Superoxide dismutase and a nanobody: questions on the binding surface

The target is superoxide dismutase from Spirochaetes bacterium GWF1_51_8, in a sequence that may be only one domain of the protein.

Target sequence: MKILAISKLLPGVELERLQPFFKSEAEHAWRNYECGIFRELYMIGDRRGAVIILECSDTEEAKAIMGELPLVKEKLIDFDYIPLTPFIPFTSLFGK

Starting nanobody, the first baseline, numbered straight along its chain: EVQLVESGGGLVQAGGSLRLSCVASGISLEKSGNAWYRQPPGNERDWVATIPYDSKYYADSVKGRFTVSRDNAKNTLYLQMNSLEPEDTATYYCWDYKHKIWGQGTLVTVSS

In silico complex, binder last:
Amino acid sequence: MKILAISKLLPGVELERLQPFFKSEAEHAWRNYECGIFRELYMIGDRRGAVIILECSDTEEAKAIMGELPLVKEKLIDFDYIPLTPFIPFTSLFGK
Amino acid sequence: EVQLVESGGGLVQAGGSLRLSCVASGISLEKSGNAWYRQPPGNERDWVATIPYDSKYYADSVKGRFTVSRDNAKNTLYLQMNSLEPEDTATYYCWDYKHKIWGQGTLVTVSS
């Protein structure tokens, strides 16, 4: 299953507080990408934040993995999680 | 041929221990993330533990009792299960995130 994770700044956190952790955050993200847990990673184009597609079975798994990211450990960001399912409208193309 | 083969399941009394093994062939586990999942009888498959690289993550229900590890020389994933409870009864599956491959499963039965 896939889970969409959308980052958000925690209340009262100024963006400048994140800068000391950008490199370590990128290193952790790279490791998860290389090992196949992070399938796709994007910056949000019209506001601050990132989107990550996780190869996870449920939100408990996703929270455990994402909770080890430096920005999450420092209580600077959190994530919203949206479980994803296959695009079921395509099934109408393969039989009834 | 690419496969993951679990072993080490069986019947154990509550409070007991088991060690599960998952041997990979046709792929290397060294640069992949791996996980253990379990499917209790009549229920959905639940996440147990993940070892993506250097870190280890656990579901709350097994934290402190189960330990995931990997031996890259033997291309084998392990799950050490201690202080087993009847609620741990399930078929245990190993998973490879990079290659999207499941093992066949090994049954663990914990009697009270």
């Amino acid at each position: 299953m896939k889970i969409l994770a959308i980052s958000k700044l925690l209340p009262g956190v100024e963006l400048e507080r994140l800068q000391p952790f950008f490199k370590s955050e990128a290193e952790h993200a790279w490791r998860n990408y290389e090992c196949g847990i992070f399938r796709e990673l994007y910056m949000i184009g019209d506001r601050r934040g990132a989107v990550i597609i996780l190869e996870c079975s449920d939100t408990e798994e996703a929270k455990a993995i994402m909770g080890e990211l430096p920005l999450v450990k420092e209580k600077l960001i959190d994530f919203d999680y949206i479980p994803l399912t296959p695009f079921i409208p395509f099934t109408s193309l393969f039989g009834k | 041929e690419v496969q993951l083969v679990e072993s080490g399941g069986g019947l154990v009394q509550a409070g007991g221990s088991l060690r599960l093994s998952c041997v990979a062939s046709g792929i290397s586990l060294e640069k992949s993330g791996n996980a253990w999942y379990r499917q209790p009888p009549g229920n959905e498959r639940d996440w147990v533990a993940t070892i993506p690289y250097d870190s280890k993550y656990y579901a709350d229900s097994v934290k402190g009792r189960f330990t995931v590890s990997r031996d890259n020389a033997k291309n084998t994933l392990y799950l050490q299960m201690n202080s087993l409870e009847p609620e741990d009864t399930a078929t245990y599956y190993c998973w490879d995130y990079k290659h999207k491959i499941w093992g066949q499963g090994t049954l663990v039965t914990v009697s009270s």

Every structure here is a computed model, and every verdict on binding is computed from such models; nothing has been measured.

Is the S32W variant a poorer binder of the target than the baseline? Prediction: yes, a much poorer binder, so the baseline stays. Ser32 sits in the nanobody's first binding loop (CDR1), where its small polar side chain only grazes the target's Cys35. With Trp32 in its place, the modelling no longer settles on a dependable way for the two proteins to sit together, so there are no new contacts to read. A likely reason is size: a large aromatic ring replaces a very small side chain at a point close to the target.

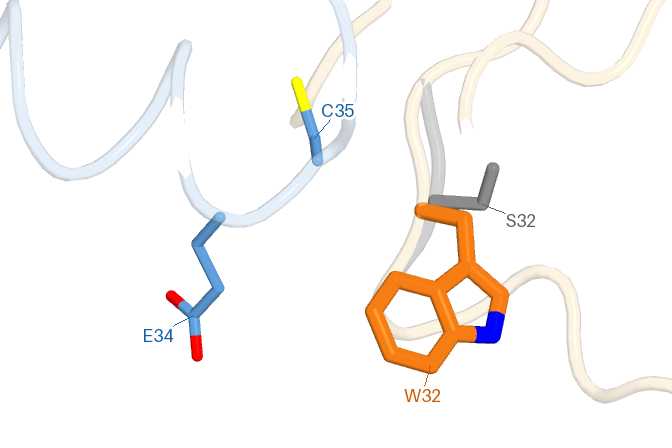
S32W in the binder's first loop, with the target's Glu34 and Cys35. Here and below, any dashes link polar atoms that lie close in one sampled model; a bond that most other predictions lack is treated as absent in the text.

Before A59Y goes on the order sheet, tell me: does it hurt binding to the target? Prediction: yes, binding suffers badly, and the baseline is unchanged. Ala59 lies at the end of the second binding loop (CDR2), and its small side chain makes only slight contact with the target's Glu60. The Tyr59 variant gives no dependable placement on the target. Bulk is again the simplest inference, since tyrosine brings a large ring to a place where alanine offers a single methyl group.

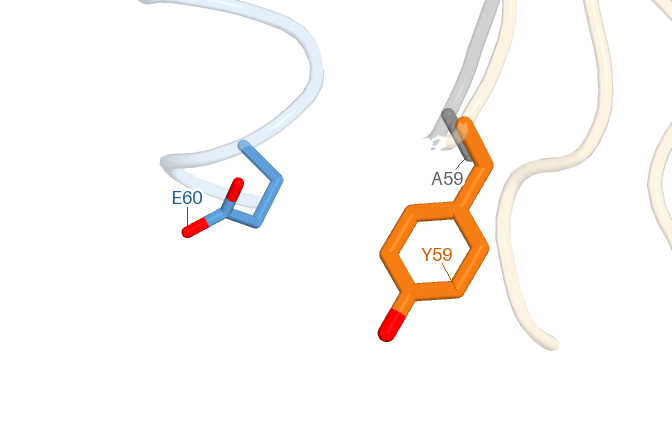
A59Y at the end of the binder's second loop, with the target's Glu60.

True or false: G33E and Y97S, made together, would cost the binder some of its binding to the target. Prediction: true, and the loss is large; neither mutation is kept. In the baseline, Gly33 in the first loop pairs backbone to backbone with the target's Cys35. Tyr97, in the third loop (CDR3), lies against the target's Gly36, Ile37 and Glu55, and hydrogen-bonds to Glu61, while its backbone bonds to Arg39. The double variant has no dependable pose, so the fate of these contacts is unknown. Serine is probably too short to replace all that tyrosine does, but this trial can't divide the blame between the two mutations.

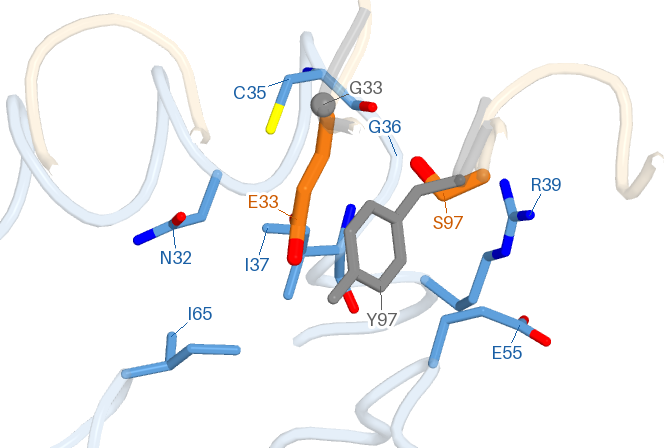
G33E and Y97S laid onto the earlier design's pose, with the target's Asn32, Cys35, Gly36, Ile37, Arg39, Glu55 and Ile65.

Is P52A a gain-of-affinity substitution? Prediction: yes, affinity improves, and by a large margin, so Ala52 joins the baseline. Pro52 sits in the second loop, resting against the target's Ile37. Ala52 touches the target more lightly, brushing Asn32, Cys35 and Ile37. On contacts alone this looks like a loss, so they don't explain the gain. One possible inference is that the smaller side chain fits this close spot more comfortably.

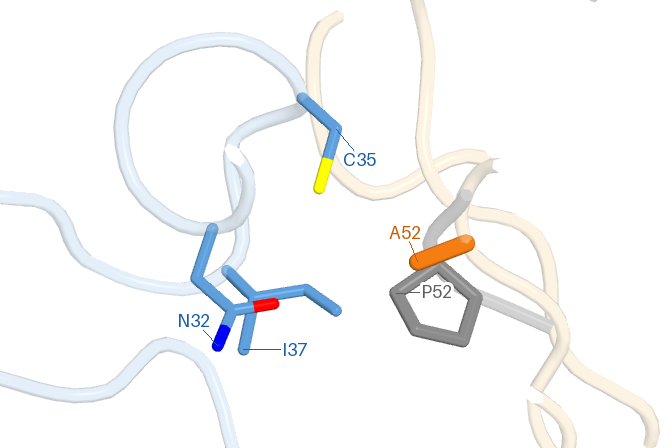
P52A in the binder's second loop, with the target's Asn32, Cys35 and Ile37.

Is the Y53F variant a poorer binder of the target than the baseline? Prediction: no, an equivalent binder, and the baseline keeps its tyrosine. Tyr53, next to the new Ala52 in the second loop, lies against the target's Arg31 and Cys35 and hydrogen-bonds to Glu34. Phe53 has no hydroxyl group, so that bond goes, but the ring still rests on Arg31 and Cys35 and now meets Glu34 as well. The inference is that the hydroxyl's bond adds little here that the ring's contacts can't make up.

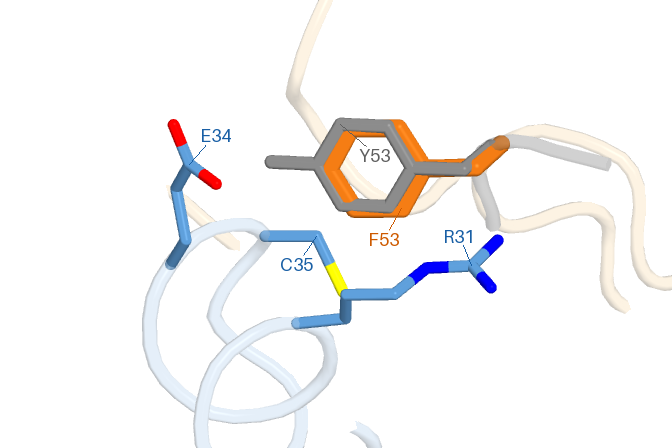
Y53F in the binder's second loop, with the target's Arg31, Glu34 and Cys35.

Before S32A and Y97K go on the order sheet as a pair, tell me: do they hurt binding to the target? Prediction: no, they actually help, a plain improvement, and both enter the baseline. At position 32 little changes, as alanine skims the target's Cys35 just as serine did. At position 97 in the third loop, tyrosine's hydrogen bond to the target's Glu61 becomes a salt bridge from Lys97, which also hydrogen-bonds to the backbone of Glu55. Contact with Ile37 and Glu55 remains, as does the bond from the binder's own backbone to Arg39, though Gly36 is no longer covered. Nearby, the binder's Trp47 and Thr50 gain hydrogen bonds to Glu61, and Lys98 comes to rest on Cys35. A positive charge facing an acidic residue is the likeliest source of the gain, but the pair alone can't prove it.

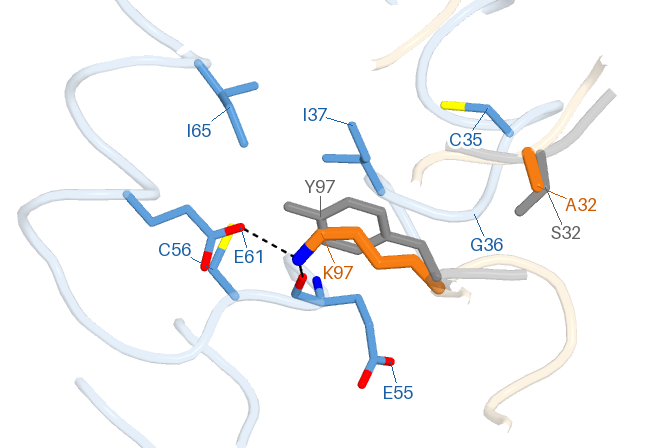
S32A and Y97K in the binder's first and third loops, with the target's Cys35, Gly36, Ile37, Glu55, Cys56, Glu61 and Ile65.

True or false: A35Q and W95Y together would cost the binder some of its binding to the target. Prediction: true, much of it is lost, and the baseline stands. Ala35, at the end of the first loop, only grazes the target's Glu61, whereas Gln35 forms a hydrogen bond to it. Trp95, at the start of the third loop, lies against Glu55, whereas Tyr95 scarcely meets it. So one new bond arrives as one aromatic contact fades. The smaller ring's weaker contact may contribute to the loss, but the two mutations were never separated, and a gained hydrogen bond is clearly no guarantee of a better prediction.

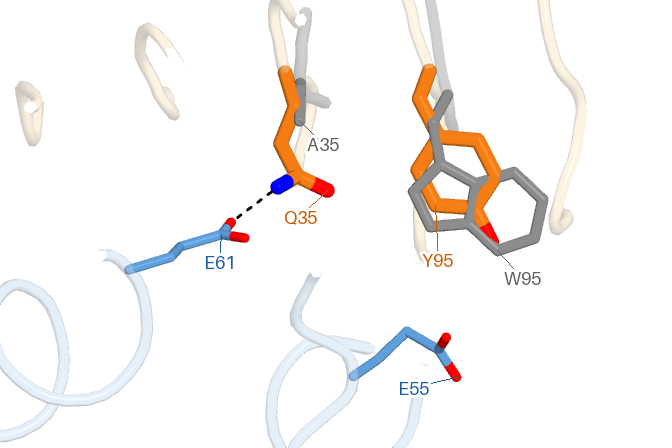
A35Q and W95Y at the edges of the binder's first and third loops, with the target's Glu55 and Glu61.

Is the pair K31L and A32S a gain-of-affinity change? Prediction: no, affinity is essentially unchanged, and neither mutation is carried forward. Both positions are neighbours in the first loop. Lys31 has only slight contact with the target's Glu34 and Cys35, and Leu31 has the same. Ser32 touches Cys35 as lightly as Ala32 does. Exchanging a charged side chain for a greasy one might be expected to matter beside an acidic residue, but the contact is so slight that the charge probably does little work.

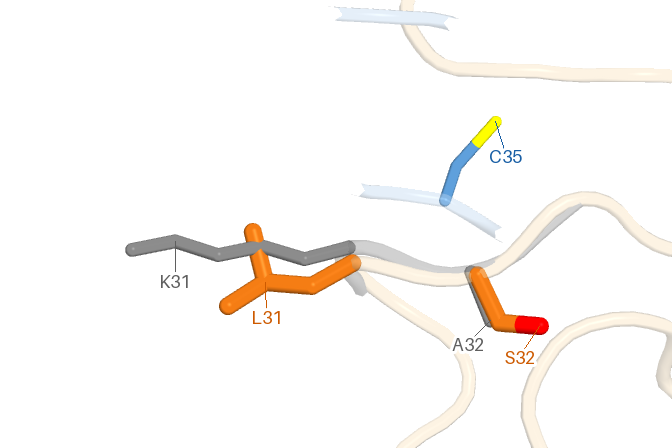
K31L and A32S in the binder's first loop, with the target's Cys35.

Is the A32S variant, on its own, a poorer binder of the target than the baseline? Prediction: no, an equivalent binder, and Ala32 stays. Either side chain makes only a faint contact with the target's Cys35; both are small, which is probably why they are interchangeable. The trial also settles an earlier question. Putting serine back leaves Y97K standing without S32A, and the predicted binding holds, so the earlier gain can be assigned mainly to Lys97.

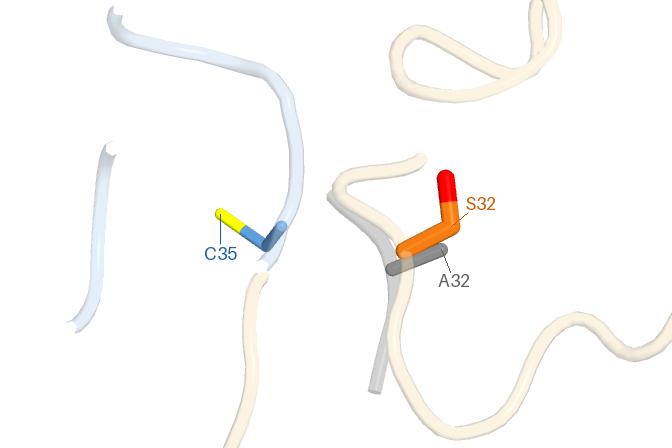
A32S in the binder's first loop, with the target's Cys35.

Before Y53G goes on the order sheet, tell me: does it hurt binding to the target? Prediction: no, it's essentially neutral, and the baseline keeps Tyr53. This is a drastic cut, because the ring that lies on the target's Arg31 and Cys35 disappears, and Gly53 keeps no steady contact with the target at all. The contacts don't explain why this costs nothing. The fair inference, which agrees with the phenylalanine result, is that this side chain contributes little to predicted binding, however busy it looks.

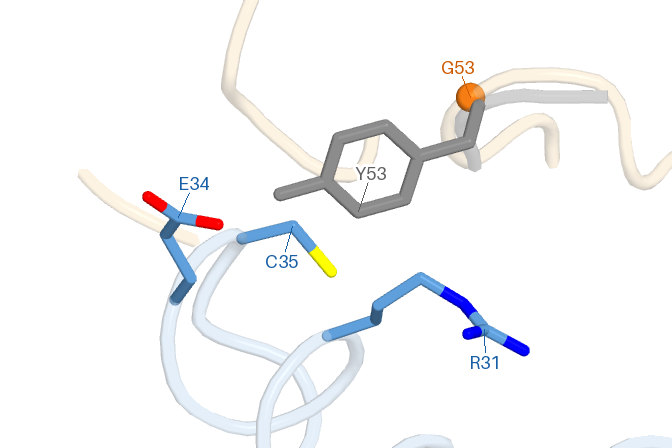
Y53G in the binder's second loop, with the target's Arg31, Glu34 and Cys35.

True or false: G33V and T50P together would cost the binder some of its binding to the target. Prediction: true, a large loss, so both are dropped. Gly33 makes the backbone pairing with the target's Cys35, and Thr50, at the start of the second loop, hydrogen-bonds to Glu61. The variant gives no dependable pose, so what becomes of either contact can't be read. Proline's side chain can't hydrogen-bond as threonine's does, which may be part of the trouble, but valine arrived at the same time and the shares can't be separated.

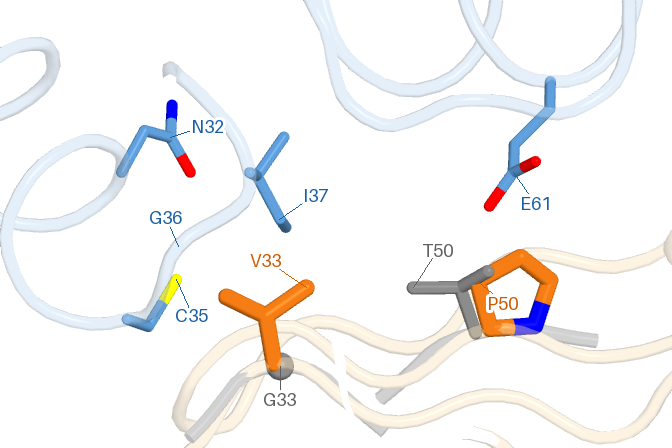
G33V and T50P laid onto the earlier design's pose, with the target's Asn32, Cys35, Gly36, Ile37 and Glu61.

Is K97F a gain-of-affinity substitution? Prediction: no, it reduces affinity, and severely; Lys97 stays. Phe97 still lies against the target's Ile37 and Glu55, adds Gly36, and keeps the backbone bond to Arg39. What vanishes is the salt bridge to Glu61 and the side chain's hydrogen bond to the backbone of Glu55, and the neighbouring Lys98 loses its place on Cys35. The inference is that greasy contact can't stand in for a charge that answers the target's acidic Glu61.

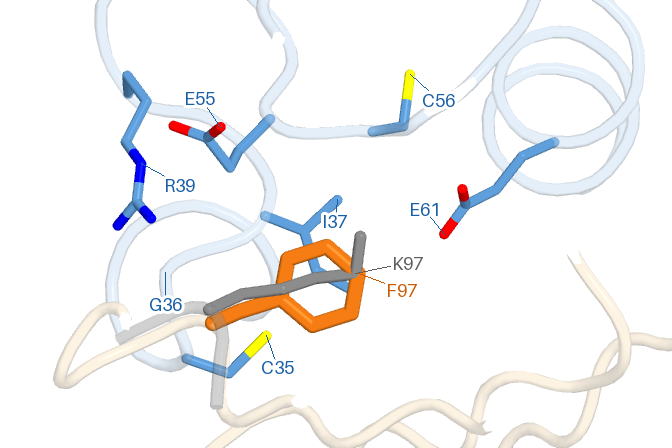
K97F in the binder's third loop, with the target's Cys35, Gly36, Ile37, Arg39, Glu55, Cys56 and Glu61.

Is the variant with T50S and A52T a poorer binder of the target than the baseline? Prediction: yes, a far poorer binder, and the baseline is unchanged. Ser50 keeps the hydrogen bond to the target's Glu61 that Thr50 makes. Thr52 still touches Cys35 and Ile37 only lightly, and reaches Asn32 too. Nothing in these contacts accounts for so large a loss. Threonine is bulkier than alanine, so crowding at position 52 is a possible inference, but the mutations came as a pair and neither can be singled out.

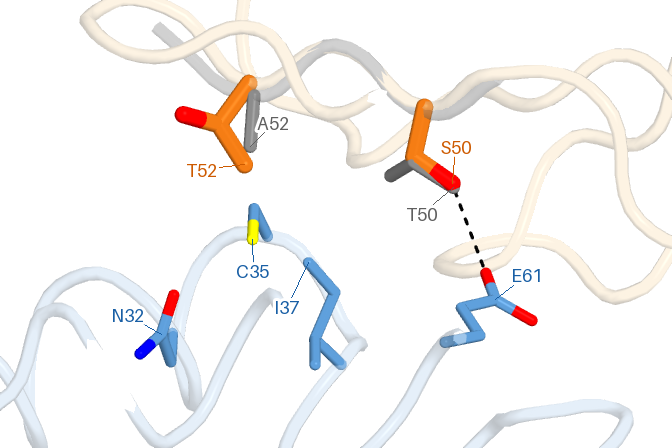
T50S and A52T in the binder's second loop, with the target's Asn32, Cys35, Ile37 and Glu61.

Before W95E goes on the order sheet, tell me: does it hurt binding to the target? Prediction: no, it actually helps, a plain improvement, and Glu95 becomes part of the baseline. This one should surprise you. Trp95 lies against the target's Glu55, while Glu95 puts a negative charge near two others, Glu55 and Glu61, which is ordinarily unfavourable. Elsewhere, the binder's Tyr37 gains contact with the target's Asp58 and a hydrogen bond to its backbone, though the binder's Asp46 also ends up near that acidic residue. The new Tyr37 contacts may help outweigh the repulsion, but the contacts don't fully explain the gain.

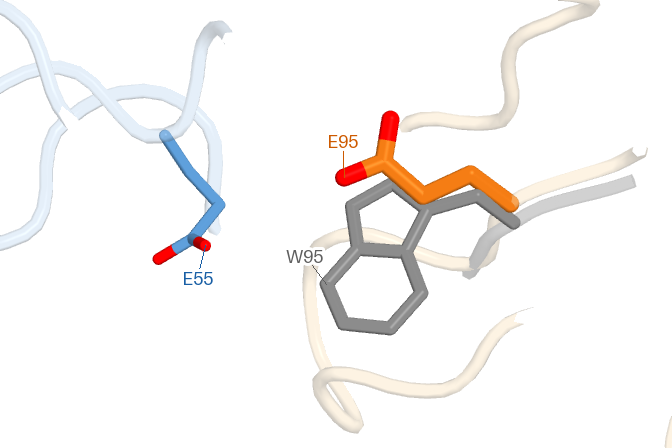
W95E at the start of the binder's third loop, with the target's Glu55.

True or false: S55T would cost the binder some of its binding to the target. Prediction: false; binding is retained, at about the same level, and the baseline keeps Ser55. This residue is in the second loop, but neither serine nor threonine there has any steady contact with the target. The two are also close in chemistry, both small and carrying a hydroxyl group. A modest change at a position that doesn't meet the target would be expected to matter little.

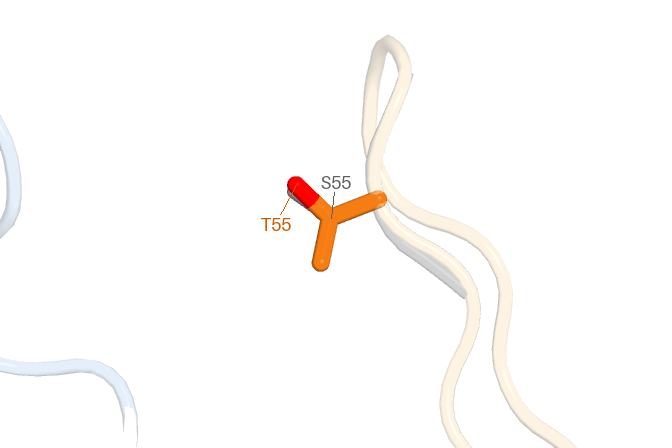
S55T in the binder's second loop, where no target residue is close enough to be drawn.

Is A59L a gain-of-affinity substitution? Prediction: no, affinity is about unchanged, and Ala59 stays. Leu59 loses alanine's faint touch on the target's Glu60, and the binder's neighbouring Asp60 loses its backbone hydrogen bond to that same residue. Asp60 also moves out of range of Glu60's matching negative charge, so a lost bond and a relieved repulsion may roughly cancel. Compare the tyrosine tried here earlier, on an older baseline: leucine is tolerated where the larger aromatic ring was not.

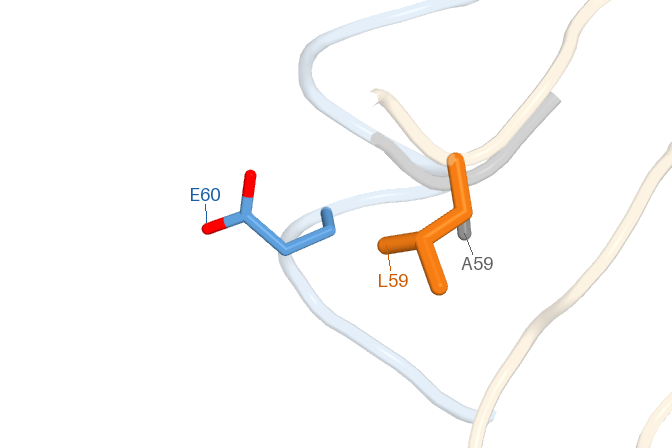
A59L at the end of the binder's second loop, with the target's Glu60.

The best design overall is therefore the baseline that took in W95E. It carries P52A, S32A, Y97K and W95E, and is predicted to bind far better than the starting nanobody.

Final design: EVQLVESGGGLVQAGGSLRLSCVASGISLEKAGNAWYRQPPGNERDWVATIAYDSKYYADSVKGRFTVSRDNAKNTLYLQMNSLEPEDTATYYCEDKKHKIWGQGTLVTVSS

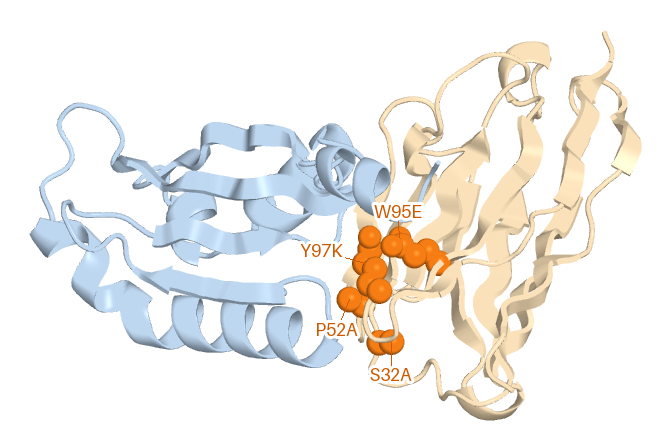
The whole final complex, target pale blue and binder pale orange, with the side chains that differ from the start as orange spheres.

What, then, does this target want from a binder? The predictions favor a positive charge at position 97, facing the target's Glu61. Lysine does better there than tyrosine and far better than phenylalanine; serine was tried only alongside G33E. They favor a small side chain at position 52: alanine is far better than proline, and threonine fared badly, though only in company with T50S. At position 32, serine and alanine serve equally well, and tryptophan is one to avoid. At position 59, alanine or leucine will do, but not tyrosine.

Position 95 favors glutamate over tryptophan, for reasons the contacts leave partly open, so don't read it as a general call for negative charge beside an acidic surface. Keep Gly33, whose backbone pairs with the target's Cys35, and Thr50, which bonds to Glu61. Every variant that changed either did much worse, but always with a second mutation present, so that advice is cautious. Tyr37 and Trp47 make many contacts with the stretch from Ser57 to Glu61 in the final model, yet neither was tested.

Position 53 has room for change, since tyrosine, phenylalanine and glycine are predicted to be equivalent, and position 55 accepts serine or threonine. The broader lesson is to weigh contacts, not count them: a charge matched to Glu61 appears to matter, while a well-placed ring on Arg31 can vanish at no predicted cost.